# Mutating a nanobody against the ribonuclease VapC

The target is VapC, an RNA-cleaving enzyme from Archaea. The site is a patch of strands, helices and loops that mixes hydrophobic and charged side chains.

Target sequence: MSSSVRFLDSNVLVYAVVKPKKNVDERLAKIKERAREILRRIDRGEERVVTTVVHVSEIANVIESLANLTKAIEVVESVLNSESVTVLDVTKEDYIEATLVARERGVSVNDALAYVVMMRLGIREIYTFDERHFTSLGVKIV

Starting nanobody: QVQLQESGGGLVQAGGSLRLSCAASGNTSNIKYMGWYRQAPGKEREFVAAILQNGITTYADSVKGRFTISRDNAKNTVYLQMNSLKPEDTAVYYCASGSGRYWGQGTQVTVSS

All structures and outcomes here are computed predictions, untested by experiment. Residues are numbered sequentially along each chain, not by an antibody scheme.

Each round mutates the baseline, the best design so far, in its binding loops (CDRs).

## Round 1: Y33W

Problem: Briefly, what does Y33W do to binding?

Solution: It improves predicted binding and becomes the baseline. In CDR1, Tyr33 rests against target Leu121. The broader tryptophan also reaches target Arg120, plausibly burying more surface.

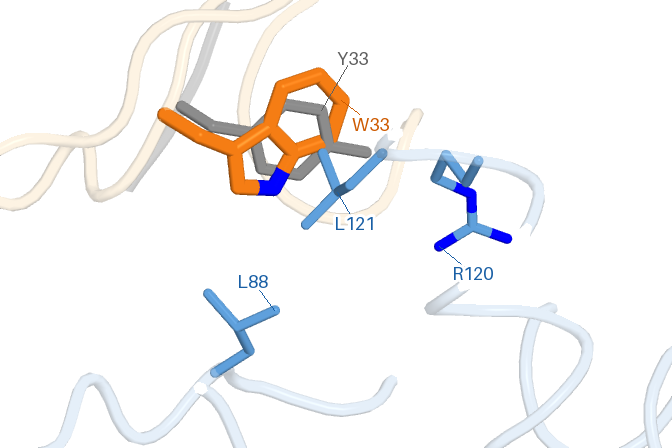
Y33W, with the old side chain gray, the new one orange, and target Leu88, Arg120 and Leu121 blue. Throughout, dashed lines are the polar contacts of just the one model drawn; only those that persist from model to model count as bonds in the text.

## Round 2: W33Y+S99H

Problem: Does W33Y+S99H bind better or worse than the baseline?

Solution: Worse, as modelled. Tyr33 loses target Arg120. In CDR3, His99 trades serine's hydrogen bond with target Asp94 for one to the Asp89 backbone and contact with Leu88. Losing tryptophan may suffice to explain the decline.

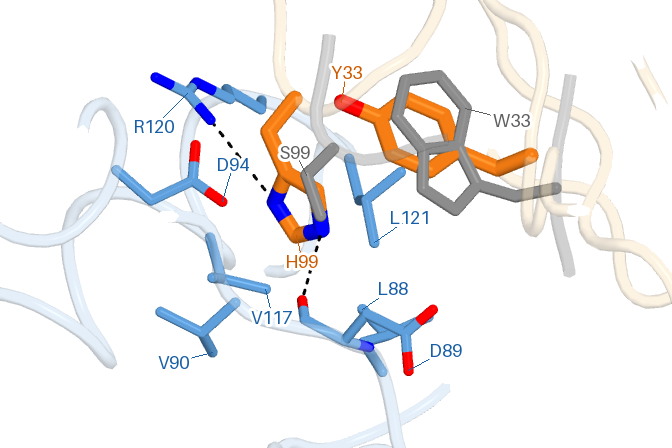
W33Y+S99H near target Leu88, Asp89, Asp94 and Arg120.

## Round 3: Y59L+S99K

Problem: How does Y59L+S99K look for binding?

Solution: Unremarkable, with predicted binding about unchanged, so neither is kept. CDR2 position 59 makes no lasting contact either way. Lys99 loses serine's hydrogen bonds to target Asp94 and Arg120, and binder Arg101 nears the like-charged Arg120. The contacts don't explain why this is tolerated.

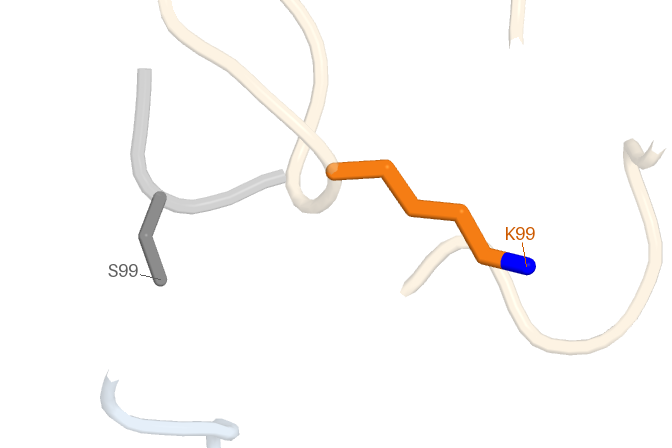
S99K, with the old binder overlaid on the new pose and no target residue close enough to draw.

## Round 4: W33Y+I56E

Problem: What is the effect of W33Y+I56E?

Solution: Essentially none is predicted, and the baseline stays. Tyr33 again loses target Arg120. In CDR2, Glu56 keeps isoleucine's contacts with target Val5 and Arg48, adding a salt bridge to Arg48 and a hydrogen bond to Ser3. Binder Thr58 also reaches Val5. These gains may offset the missing tryptophan.

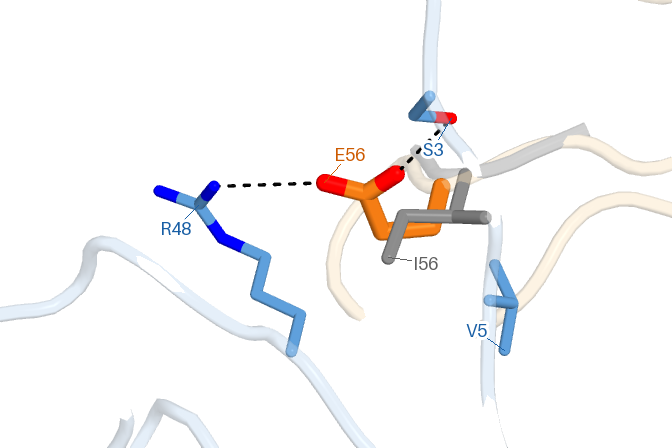
I56E beside target Ser3, Val5 and Arg48.

## Round 5: W33Y+G100W

Problem: Is binding better or worse with W33Y+G100W?

Solution: Worse, by prediction. In CDR3, Trp100 leans on target Arg120, which glycine only grazes, while Tyr33 lets go of it. A tryptophan here apparently cannot replace the one in CDR1.

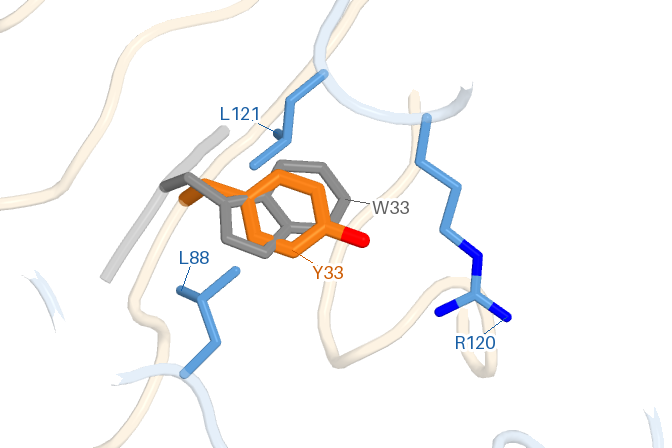
W33Y beside target Leu88, Arg120 and Leu121.

## Round 6: I56T+S99D

Problem: How does I56T+S99D look?

Solution: Promising: predicted binding improves, and both mutations join the baseline. Thr56 keeps target Val5 but releases Arg48, and binder Thr58 gains contact with Val5. Asp99 retains its backbone hydrogen bond to target Arg120, loses the bond to Asp94 and sits against the like-charged Asp89. These contacts don't readily explain the gain, and neither mutation can be credited alone.

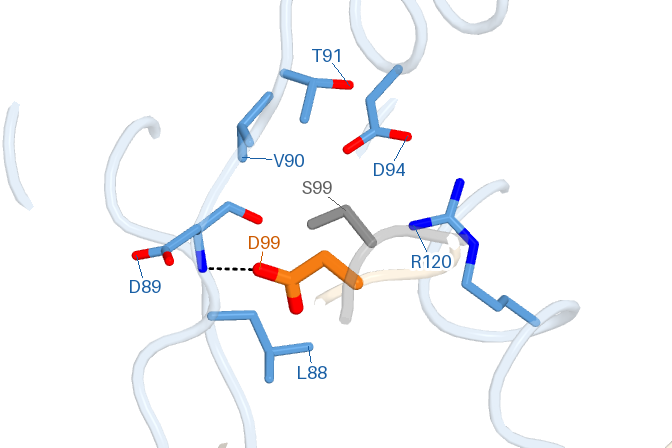
S99D among target Asp89, Asp94 and Arg120.

## Round 7: T56D

Problem: In short, what does T56D do?

Solution: It has no clear effect on computed binding, so Thr56 stays. Aspartate keeps target Val5 and forms a salt bridge with Arg48. However, binder Asn54 loses its backbone hydrogen bond to Arg48, and binder Lys32 its salt bridge with target Asp89. The changes may cancel.

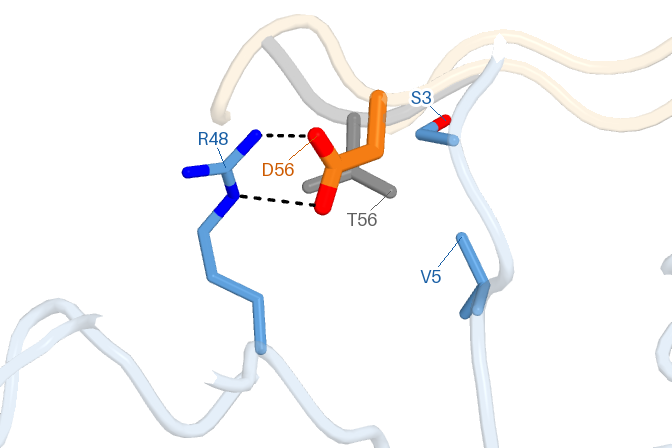
T56D near target Ser3, Val5 and Arg48.

## Round 8: T58W

Problem: Does T58W leave binding better or worse?

Solution: Worse, in the model. Thr58, in CDR2, touches target Val5 and hydrogen-bonds to the Leu121 backbone. Tryptophan adds contacts along target Leu121, Gly122 and Ile123, but binder Trp33 loses target Arg120. The bulk may shift the interface.

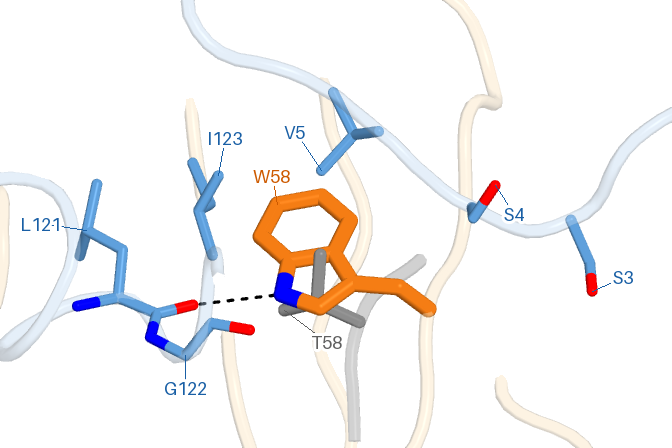
T58W against target Val5, Leu121, Gly122 and Ile123.

## Round 9: W33Y+D99L

Problem: What is the outlook for W33Y+D99L?

Solution: Poor; predicted binding deteriorates. Leu99 removes the charge conflict with target Asp89 and lies against Asp94, Val117 and Arg120. That evidently does not compensate for Tyr33, which loses Arg120.

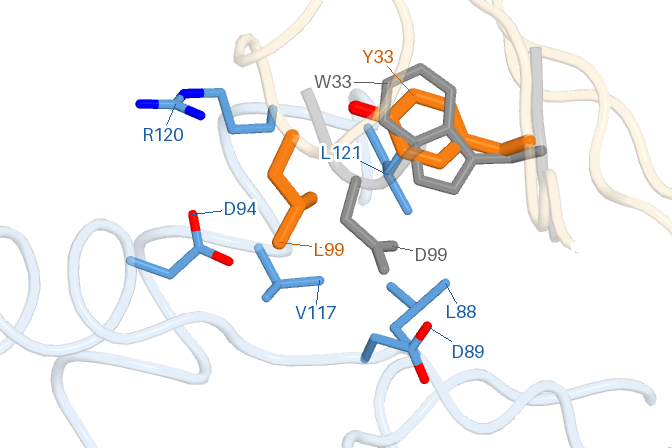
W33Y+D99L near target Asp94, Val117, Arg120 and Leu121.

## Round 10: W33Y+N54W

Problem: Briefly, how does W33Y+N54W affect binding?

Solution: It greatly impairs predicted binding. In CDR2, Asn54 hydrogen-bonds through its backbone to target Arg48 and also bonds to the Glu83 backbone. Trp54 exchanges these for contact with target Thr86, probably compounding Tyr33's loss of Arg120.

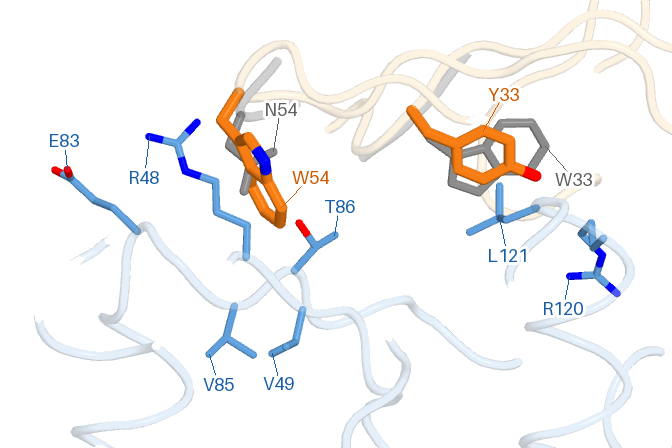
W33Y+N54W with target Arg48, Glu83, Thr86 and Arg120.

## Round 11: T58N+D99N

Problem: Is T58N+D99N better or worse than the baseline?

Solution: Binding is predicted to be worse. Asn58 adds a hydrogen bond to the backbone of target Gly122, and neutral Asn99 adds one to that of Asp89. Yet binder Lys32 loses its salt bridge and Trp33 its Arg120 contact, which may matter more.

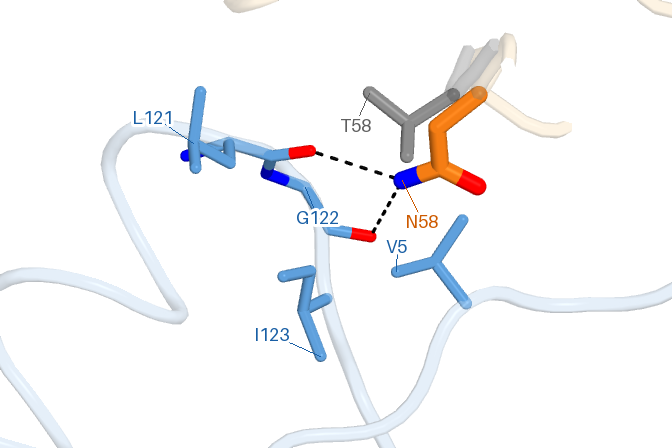
T58N beside target Val5, Leu121 and Gly122.

## Round 12: T56S+T57H

Problem: How does T56S+T57H look for binding?

Solution: Promising: modelled binding improves, and both are carried forward. Ser56 eases off target Val5, only brushing it and Arg48. His57 grazes Val5, as threonine does, and also target Ser3. Binder Thr58 gains contact with target Gly122, so the benefit may come from how CDR2 settles.

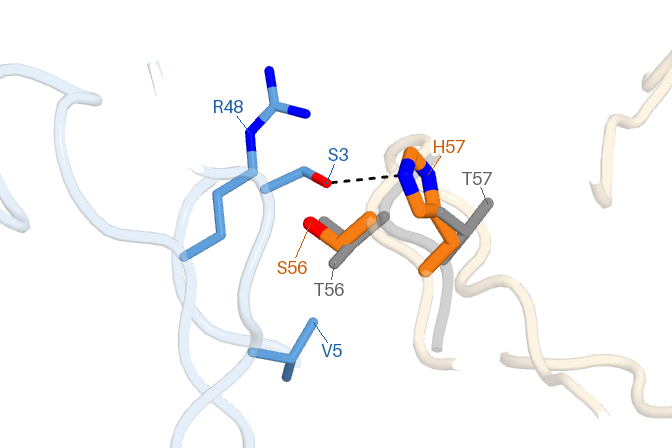
T56S+T57H near target Ser3, Val5 and Arg48.

## Round 13: W33F+D99N

Problem: What does W33F+D99N do to binding?

Solution: It impairs it, as computed. Like tyrosine, Phe33 reaches target Leu121 but misses Arg120. Asn99 bonds to the target Asp89 backbone, while binder Lys32 again loses its salt bridge and Thr58 leaves target Gly122. Either mutation could contribute.

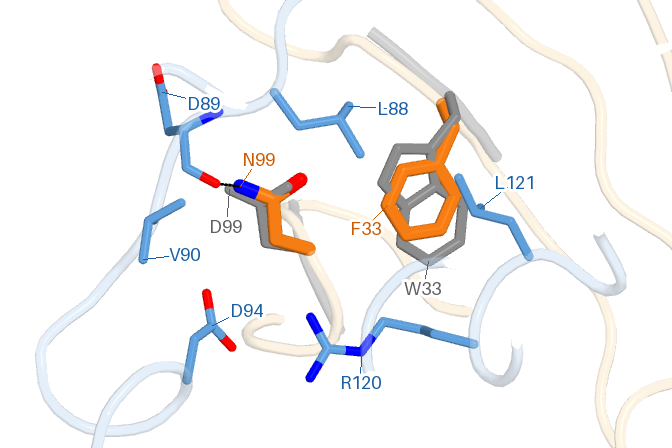
W33F+D99N with target Asp89, Arg120 and Leu121.

## Round 14: G55Q+S56Y

Problem: Does G55Q+S56Y bind better or worse?

Solution: Far worse, by prediction. Binder Gly55 and Ser56 both skim target Arg48, but the mutant cannot be placed reliably, so its contacts are unknown. Larger side chains may crowd this part of CDR2.

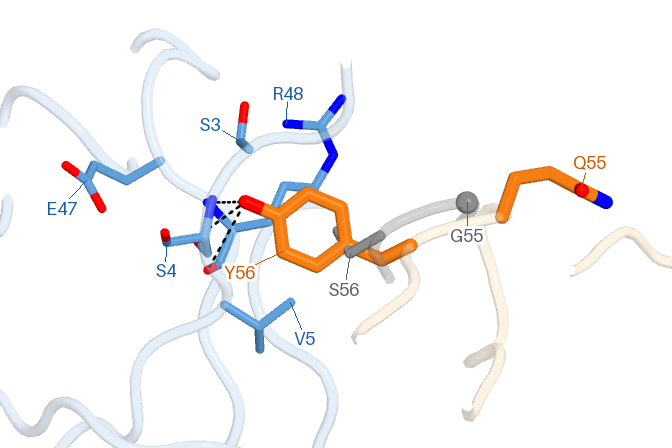
G55Q+S56Y near target Val5, Glu47 and Arg48.

## Round 15: W33Y+S56I

Problem: How does W33Y+S56I look?

Solution: Very poor; predicted binding falls sharply. This time Tyr33 keeps target Arg120. Ile56 presses against target Val5 and Arg48, binder Asn54 swaps its bond to target Glu83 for one to Thr86, and binder Thr58 loses Gly122. A displaced CDR2 may add to the cost of removing tryptophan.

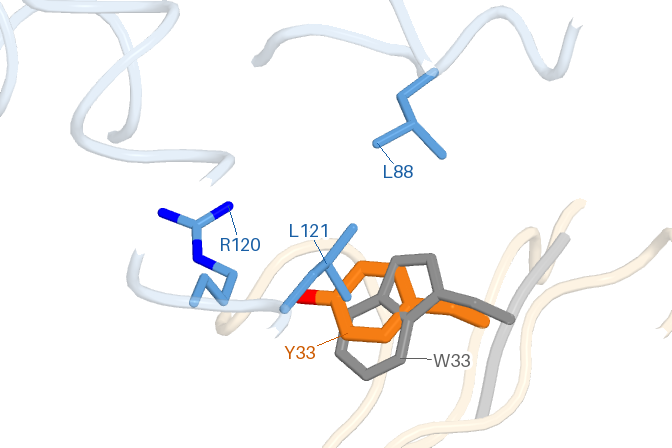
W33Y near target Leu88, Arg120 and Leu121.

## Round 16: T58Y

Problem: In short, what does T58Y do?

Solution: It severely impairs modelled binding. Thr58 fits against target Val5 and Gly122 and bonds to the Leu121 backbone, whereas tyrosine yields no dependable placement. As with tryptophan, the ring is probably too large.

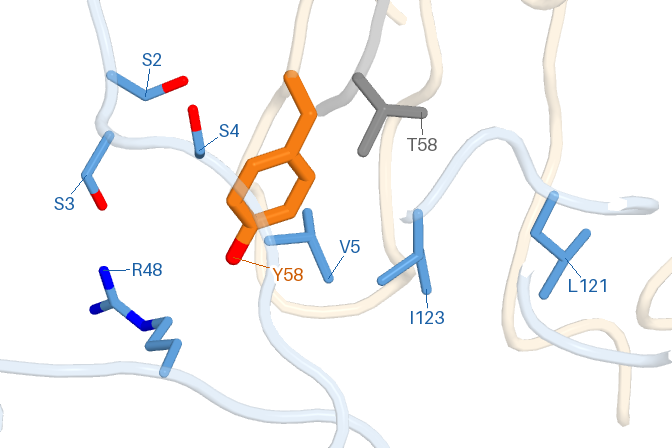
T58Y among target Val5, Arg48, Leu121 and Ile123.

## Round 17: N54D+T58L

Problem: Is binding better or worse after N54D+T58L?

Solution: It is expected to be far worse, and the binder's position becomes uncertain. Asp54 would bring negative charge near target Glu83, and Leu58 lacks threonine's hydrogen-bonding hydroxyl beside target Leu121. Either could be responsible.

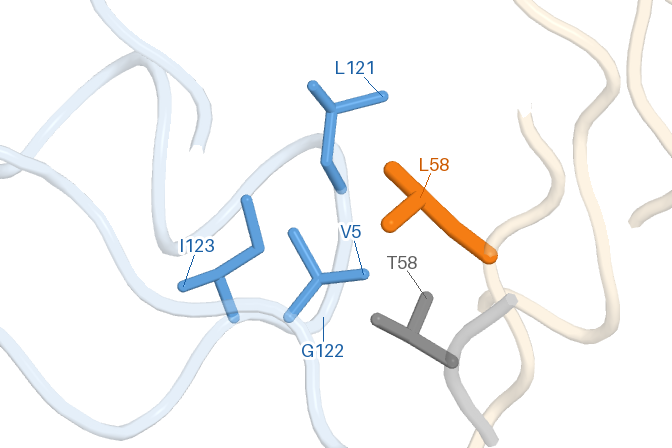
T58L near target Val5, Leu121 and Gly122.

## Round 18: S56L

Problem: What is the outlook for S56L?

Solution: Very poor; computed binding deteriorates steeply. Leucine presses on target Val5 and Arg48, which serine only brushes. Binder Leu52 meets target Thr86, while binder Asn54 loses its bond to Glu83. Hydrophobic bulk here seems to push CDR2 out of place.

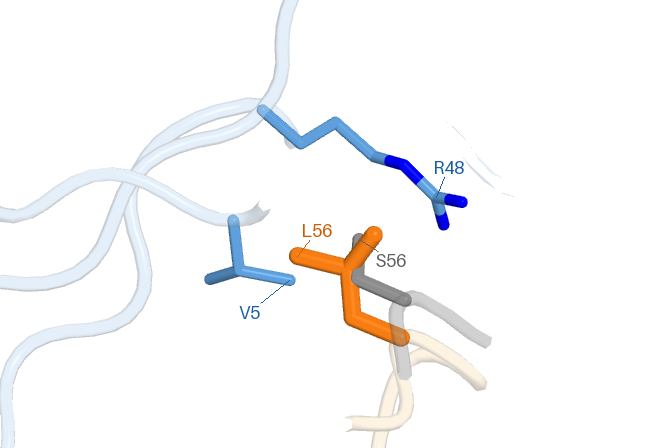
S56L beside target Val5 and Arg48.

## The final design: Y33W+T57H+I56S+S99D

The best design comes from round 12. It is predicted to bind far better than the starting nanobody, with a confidently modelled interface.

Final sequence: QVQLQESGGGLVQAGGSLRLSCAASGNTSNIKWMGWYRQAPGKEREFVAAILQNGSHTYADSVKGRFTISRDNAKNTVYLQMNSLKPEDTAVYYCASGDGRYWGQGTQVTVSS

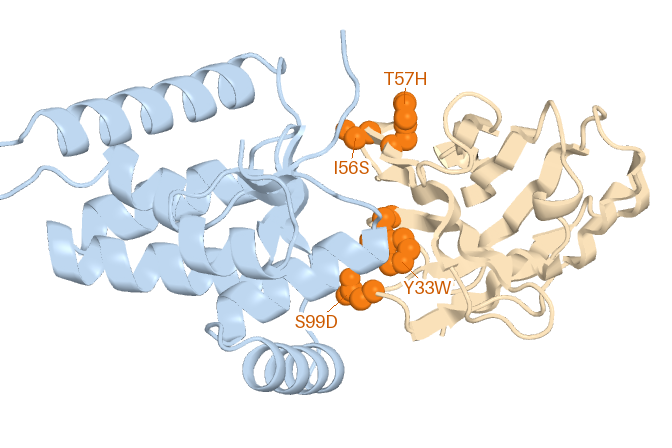
The final complex, with the target pale blue, the binder pale orange and the side chains changed from the start as orange spheres.

## What VapC wants from a binder

The predictions favor tryptophan at binder position 33, spanning target Arg120 and Leu121. It is the only improvement isolated by a single mutation. In CDR2, they favor Asn54 bonding to target Arg48 and Glu83, and compact Thr58 against Val5 and the Leu121–Gly122 backbone. Position 56 does best small and polar, though Ser56, His57 and Asp99 all arrive in paired mutations, leaving their individual value uncertain.

Binder Lys32 and Asp61 form salt bridges with target Asp89 and Arg124, respectively. Framework Tyr37 and Phe47 hold the target's Arg120–Gly122 stretch. None of these binder positions is tested by mutation.

The predictions argue against smaller rings at 33, bulky hydrophobic residues at 56 and aromatics at 58, and they suggest caution in replacing Asn54 or Gly55. An added contact often fails to help when an existing one is lost elsewhere.